# Antibody Fv design against a Robinsoniella HPr domain-containing protein

Target sequence: MKRFTCTFSSVEDILAFVDRAEKCDYNIDVKYDHVLVDGKSIMGLVSLGIEKTVEIICYSDLAVAETLVPGAIAA

Starting Fv, numbered sequentially along each chain: VH: QVQLQESGPGLVKPSETLSLTCTVSGFSGSILMISWIRQPPGKGLEWIGYIVTAGLARFHSPLKSRVTISVDTSKNQFSLKLSSVTAADTAVYYCAKVSEEYDPEVGIYKVFDYWGQGTLVTVSS VL: DIQMTQSPSSLSASVGDRVTITCRASENIRKLLAWYQQKQGKAPKLLLYAVSRLEDGVPSRFSGSGSGTDYTLTISSLQPEDFATYFCQHARYSPYTFGQGTKLEIK

In silico complex, binder last:
């Protein structure tokens, strides 16, 4: 399991994130506050909104933050 | 129930822009995801792209440079514009509602559960 | 992009026959596959999703199976109203492409 944080600045950032997440074979959750959203769900992430710092939770020890968010720094 | 209706000119001249509108009614949610699909006469289905009511669209890569999908959220109207059309763009154009759902075995999946009746657009001089 | 290839392209069968249509993906689509029925002059209609789940109102003679890259749609006892073109579609990642279709003709 790998975790990191990011902020979606726009809906375009959300759609690009989902494009990358859908290609991953492992499950991904996005956490904001006490809410978990499936990282492969366009509707879920759009509902969560933009300009919030979220935690990305990848259910694989092989996950690399940069695959999902280029330039990301692992937490 | 959710209903989709395509509208727009049925005839477009080569090199001009094809412009269609999808009007969605009977939907009570806050976020709507609409896809455009086309079907040349006697041929199969080609996914064009989608848009969500809160933002930008994604497109099929062969059409990407020519396609704009947009939404007027105040009217639940979704627009498709395809520039520089040729006879190869002659097709029935559908809009369809995208539903995202969860299945315990496969996870998040997307389906096109409601379709408009389709509108034929002919590209001819 | 993921390419979806259906087989056969067309098929003739008699009422009461068992019919099988196959769909092959160019890569693993993890059972993220739907089937659509399109009658002549009409919009496509969703039949099955997540491989084997029936959309509401779809008769139980329709069934689906498969995993990885290979999937099937089966009609256990063909009825006259099943005369249509059938499409598979993957939902693994965009673009969400369709198979080229299988036209089912009744003998």
């Amino acid at each position: 399991m790998k975790r990191f944080t990011c902020t979606f600045s726009s809906v375009e950032d959300i759609l690009a994130f989902v494009d990358r997440a859908e290609k991953c074979d492992y499950n991904i959750d996005v956490k904001y506050d006490h809410v978990l959203v499936d990282g492969k769900s366009i509707m879920g992430l759009v509902s969560l909104g933009i300009e919030k710092t979220v935690e990305i939770i990848c259910y694989s020890d092989l996950a690399v933050a940069e695959t999902l968010v280029p330039g990301a720094i692992a937490a | 129930q959710v209903q989709l209706q395509e509208s727009g000119p049925g005839l477009v001249k080569p090199s001009e822009t094809l412009s269609l509108t999808c009007t969605v009614s009977g939907f009570s949610g806050s976020i709507l995801m609409i896809s455009w699909i086309r079907q040349p006469p006697g041929k199969g289905l080609e996914w064009i792209g989608y848009i969500v009511t809160a933002g930008l669209a994604r497109f099929h890569s062969p059409l990407k440079s020519r396609v704009t999908i947009s939404v007027d959220t105040s009217k639940n109207q979704f627009s498709l514009k395809l520039s520089s059309v040729t006879a190869a763009d002659t097709a029935v154009y559908y809009c369809a509602k995208v539903s995202e759902e969860y299945d315990p075995e496969v996870g998040i999946y997307k389906v096109f559960d409601y379709w408009g009746q389709g509108t034929l657009v002919t590209v001819s001089s | 992009d993921i390419q979806m290839t259906q087989s056969p392209s067309s098929l003739s069968a008699s009422v009461g026959d068992r019919v099988t249509i196959t769909c092959r993906a160019s890569e693993n689509i993890r059972k993220l596959l739907a089937w659509y029925q399109q009658k002549q002059g009409k919009a496509p209609k969703l039949l099955l999703y997540a491989v084997s789940r029936l959309e509401d109102g779809v008769p139980s003679r329709f069934s689906g199976s498969g995993s990885g890259t290979d999937y099937t749609l089966t009609i256990s006892s063909l009825q006259p109203e099943d005369f249509a073109t059938y499409f598979c579609q993957h939902a693994r990642y965009s673009p969400y492409t369709f198979g080229q279709g299988t036209k089912l003709e009744i003998k």

All structures and binding effects here were computed, not measured, and may be mistaken.

## The target's D38–S41 stretch and acidic rim

Round 1 combined heavy-chain I31N and I108S. The isoleucines had rested on target M43, V46 and S47, and on target D38 and S41, respectively. With these substitutions, the binder was predicted to bind more tightly, and both were kept. N31 retained only M43, while S108 hydrogen-bonded to D38 through side chain and backbone. Heavy-chain P104 and V106 gained backbone hydrogen bonds to target N27 and K40, suggesting that a small polar residue let their loop settle closer.

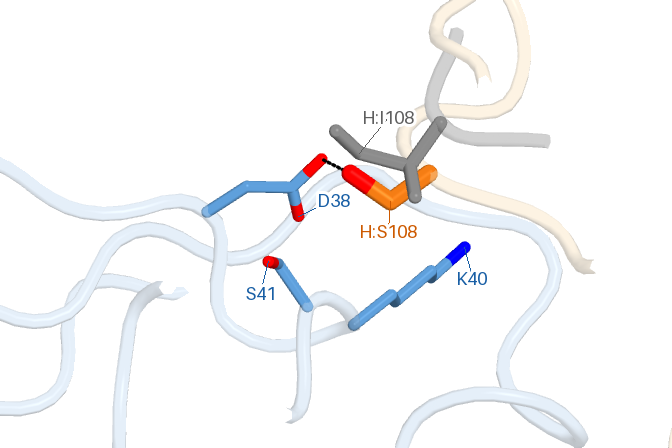
Heavy-chain I108S beside target D38, K40 and S41, with the old side chain gray, the new one orange and target residues blue. Throughout, dashed lines are the polar contacts of just the one model drawn; a bond that most other predictions lack is treated as absent in the text.

Round 2 paired heavy-chain A54F with light-chain R92E. A54 had touched target V46; R92 had bonded to the target backbone at E22 and K23 and formed a salt bridge with D25. The pair greatly weakened predicted binding and was dropped. F54 added target V11, but E92 only grazed E22. Putting a negative charge near two acidic residues was the likelier cost.

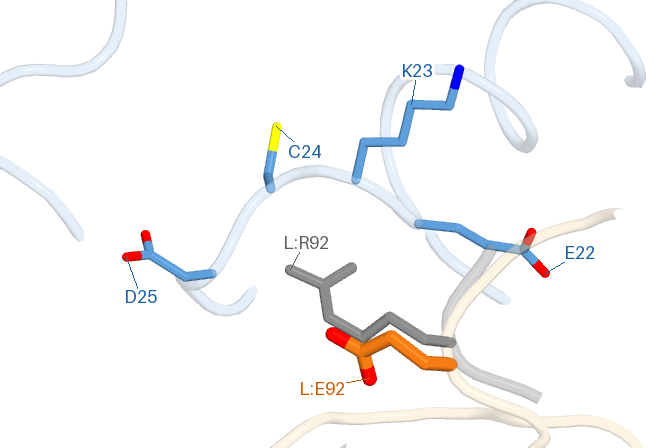
Light-chain R92E near target E22, K23 and D25.

## The target's helices and adjoining loops

Round 3 tried heavy-chain V52F, at a contact with target M43, and light-chain Y96F, at a hydrogen bond to target E22. The computed result for binding was a loss relative to the best design so far, which stood. F52 spread across target I42, M43 and V46, but F96 lacked the hydroxyl that had held E22, a loss that may have outweighed the extra packing.

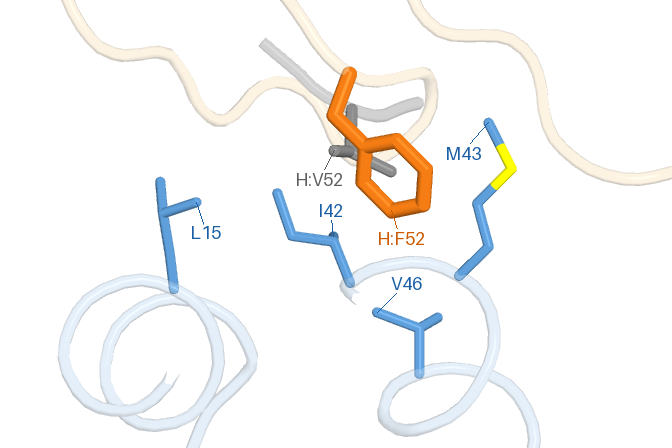
Heavy-chain V52F among target L15, I42, M43 and V46.

Round 4 made heavy-chain A57L and light-chain S94H. A57 had only brushed target L15, and S94 target D19 and E22. The binder bearing both underperformed in the prediction and was discarded. H94 hydrogen-bonded to D19, but L57 found no stable partner and the backbone bonds to target N27 and K40 vanished, possibly because the added bulk shifted the fit.

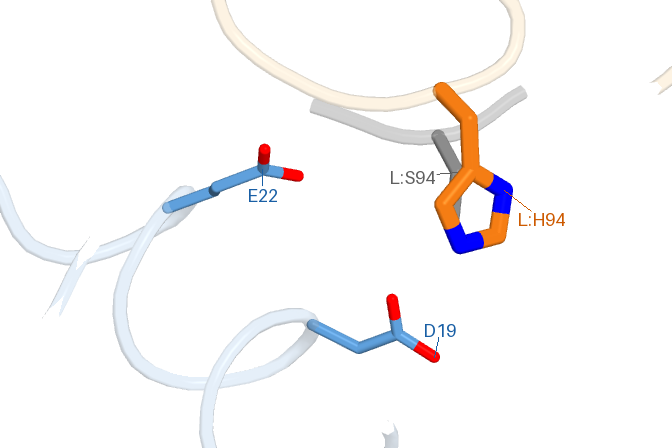
Light-chain S94H beside target D19 and E22.

Round 5 introduced heavy-chain Y50N and light-chain R30Y. Y50 had lain against target I42, and R30 against target D25, bonding to its backbone. Versus the best design so far, the variant was predicted to bind far worse and was set aside. N50 lost touch with the target, Y30 lost the hydrogen bond, and the bonds to target N27 and K40 disappeared. Weakening hydrophobic and polar anchors together could explain the large drop.

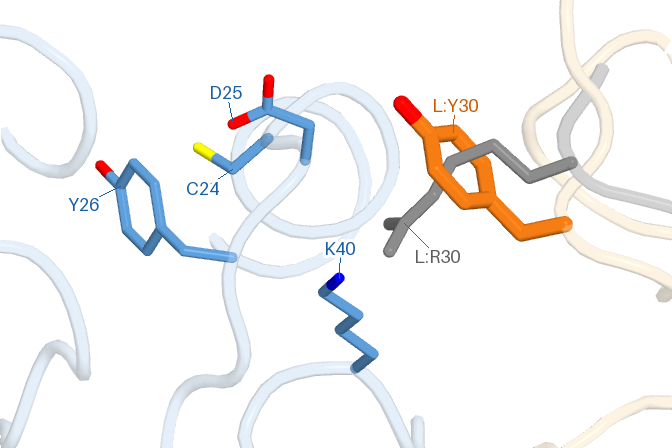
Light-chain R30Y near target D25 and K40.

Round 6 joined heavy-chain L32Y and A54S. L32 had skimmed target M43, and A54 had contacted target V46. Predicted affinity fell below the best design so far, so neither stayed. Y32 remained marginal, while S54 left V46 and just reached target V11. A hydroxyl may have suited this nonpolar spot poorly.

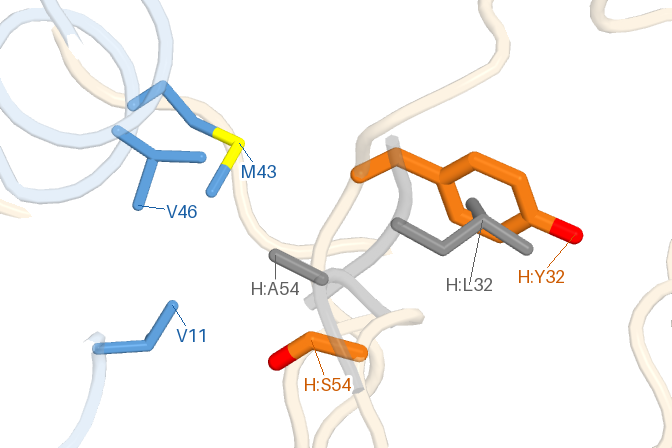
Heavy-chain A54S and L32Y near target V11, M43 and V46.

Round 7 brought in heavy-chain L56A and light-chain Y93S. L56 had rested on target E12, and Y93 on target E22 and K23. Following these substitutions, the binder was expected to bind more tightly, and it became the best design so far. S93 kept only K23, but A56 met target V11, E12 and L15. Heavy-chain Y50 also reached L15, and heavy-chain R58 formed a salt bridge with target D19. Smaller side chains probably let the helix approach, though their separate shares were unknown.

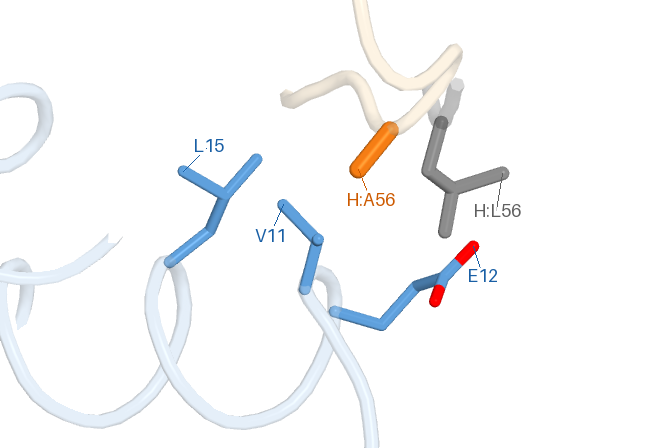
Heavy-chain L56A against target V11, E12 and L15.

Round 8 tested heavy-chain Y50F and light-chain R30K. Y50 had covered target L15 and I42; R30 had held target D25 by a salt bridge and a bond to its backbone. The pair weakened modelled binding and was not retained. F50 kept only I42, K30 hardly reached D25, and the backbone bonds to target N27 and K40 broke. Lysine's charge apparently could not replace arginine's reach and multiple hydrogen-bond donors.

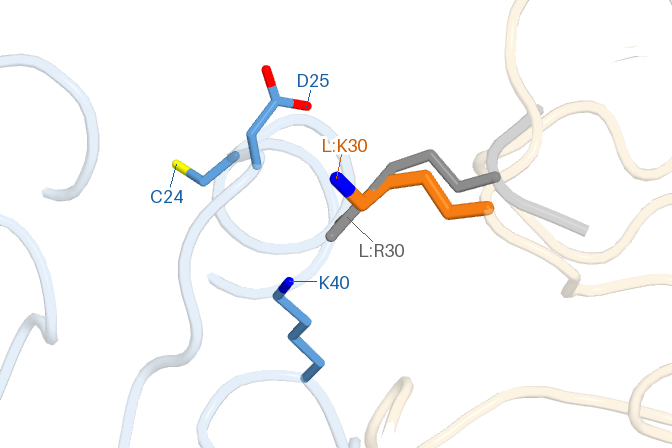
Light-chain R30K near target D25 and K40.

## The target's I42–M43 patch and polar surroundings

Round 9 combined heavy-chain M33W and G107Y. M33 had sat on target I42 and M43, while G107 had grazed target N27 and D38. Binding was computed to suffer relative to the best design so far, and both were abandoned. W33 kept the same partners and Y107 hydrogen-bonded to N27, but heavy-chain P104 and V106 lost their backbone bonds. Replacing flexible glycine may have distorted that loop.

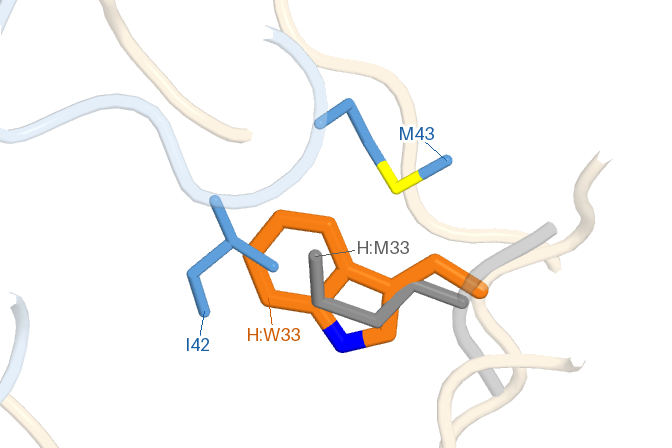
Heavy-chain M33W against target I42 and M43.

Round 10 paired heavy-chain E105K with light-chain S94T. E105 had lightly touched target N27, and S94 target D19 and E22. This binder underperformed the best design so far in the model and went no further. K105 stayed peripheral; T94 bonded to D19, while light-chain Y96 lost its packing against E22. These small changes did not clearly explain the result.

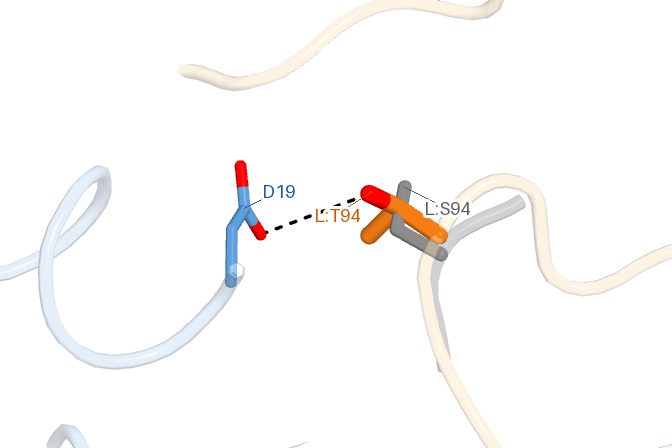
Light-chain S94T beside target D19.

Round 11 made heavy-chain R58N and S108Y. R58 had contacted target L15 and formed a salt bridge with D19; S108 had hydrogen-bonded to target D38. Against the best design so far, the variant was predicted to bind worse and was rejected. N58 lost the salt bridge. Y108 touched D38 and target S41 without hydrogen bonds, and the bonds to target N27 and K40 went too. Like the original isoleucine, tyrosine seemed too bulky.

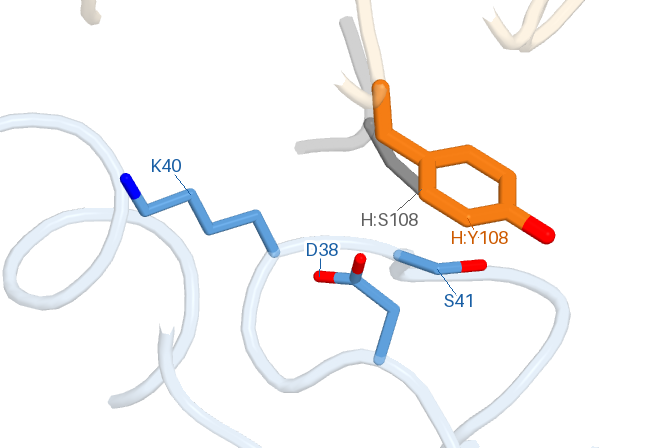
Heavy-chain S108Y near target D38, K40 and S41.

Round 12 introduced heavy-chain A56K and E100I. A56 had nestled against target V11, E12 and L15; E100 had hydrogen-bonded to target S41 and the backbone of I42 and M43. Expected affinity sank far below the best design so far, and the pair was dropped. No reliable bound arrangement emerged, so new contacts were unknown. Isoleucine could not accept glutamate's hydrogen bonds, and lysine may have crowded the helix.

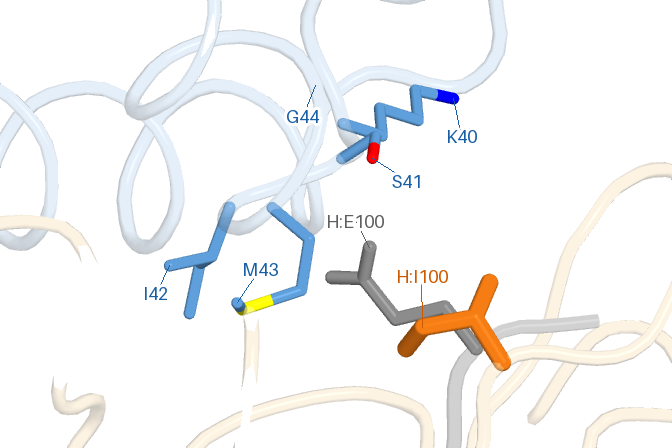
Heavy-chain E100I, laid onto the earlier design's pose, near target S41, I42 and M43.

Round 13 tried heavy-chain K110Y and light-chain R92P. K110 had formed a salt bridge with target E22; R92 had bonded to target D25 and the E22–K23 backbone. With both changes, the binder was predicted to bind less tightly, so neither was kept. Y110 bonded to the target backbone at K40 and I42, but P92 scarcely met E22. The new bonds probably could not repay two lost salt bridges.

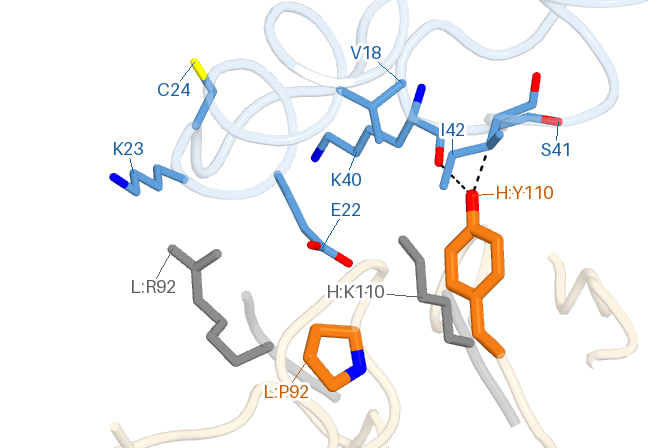
Heavy-chain K110Y and light-chain R92P near target E22, K23, K40 and I42.

Round 14 joined heavy-chain M33I and light-chain E55Q. M33 had rested on target I42 and M43; E55 had no lasting target contact. Together they strengthened predicted binding and were carried forward. I33 kept both partners, Q55 stayed out of contact, and light-chain S93 gained target E22. Contacts explained little; compact isoleucine may have fitted better, or removing a negative charge may have helped near the acidic surface.

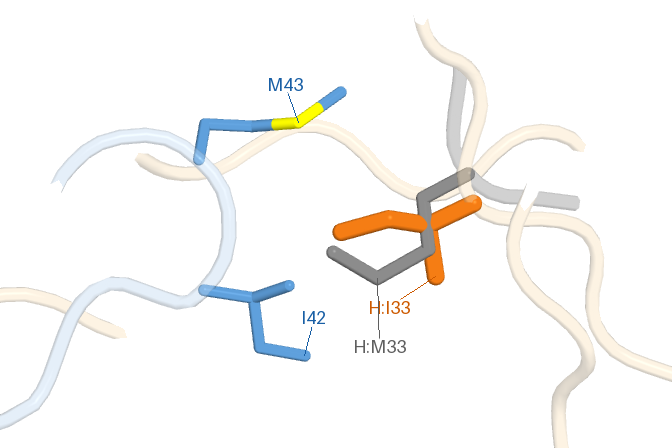
Heavy-chain M33I against target I42 and M43.

Round 15 tested heavy-chain Y50K and light-chain Y96L. Y50 had covered target L15 and I42, and Y96 had hydrogen-bonded to target E22. The modelled result was a loss in binding, leaving the best design so far in place. K50 kept I42 and formed a salt bridge with target D19 but left L15, while L96 lost contact. Each tyrosine probably supplied something its replacement could not.

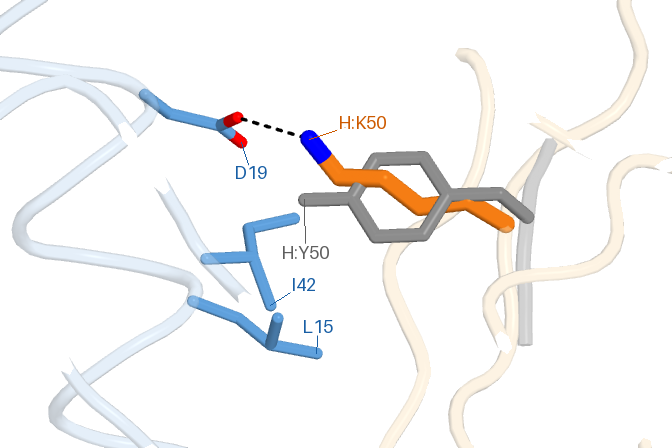
Heavy-chain Y50K near target L15, D19 and I42.

## The whole interface

The best design overall carried heavy-chain I31N, M33I, L56A and I108S with light-chain E55Q and Y93S. It was predicted to bind far better than the start, with a confidently modelled interface.

Final sequence: VH: QVQLQESGPGLVKPSETLSLTCTVSGFSGSNLIISWIRQPPGKGLEWIGYIVTAGAARFHSPLKSRVTISVDTSKNQFSLKLSSVTAADTAVYYCAKVSEEYDPEVGSYKVFDYWGQGTLVTVSS VL: DIQMTQSPSSLSASVGDRVTITCRASENIRKLLAWYQQKQGKAPKLLLYAVSRLQDGVPSRFSGSGSGTDYTLTISSLQPEDFATYFCQHARSSPYTFGQGTKLEIK

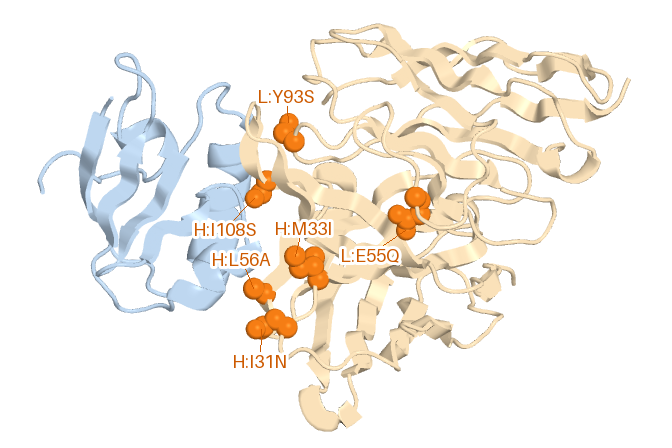
The final complex, with the target pale blue, the binder pale orange and side chains differing from the start as orange spheres.

Substitutions always came in pairs, so individual preferences remained inferences. The predictions favored covering target L15, I42 and M43 with heavy-chain Y50 and I33, while heavy-chain E100 accepted hydrogen bonds from target S41 and the adjoining backbone. They favored small heavy-chain residues at close approaches: alanine at 56 against the helix and serine at 108 against target D38.

The target's acidic residues suited positive charges and hydrogen-bond donors: heavy-chain R58 for D19, heavy-chain K110 and light-chain Y96 for E22, and light-chain R30 and R92 for D25. The predictions argued against replacing those anchors or adding bulk at heavy-chain 107 and 108. New contacts did not rescue variants that lost the backbone bonds to target N27 and K40.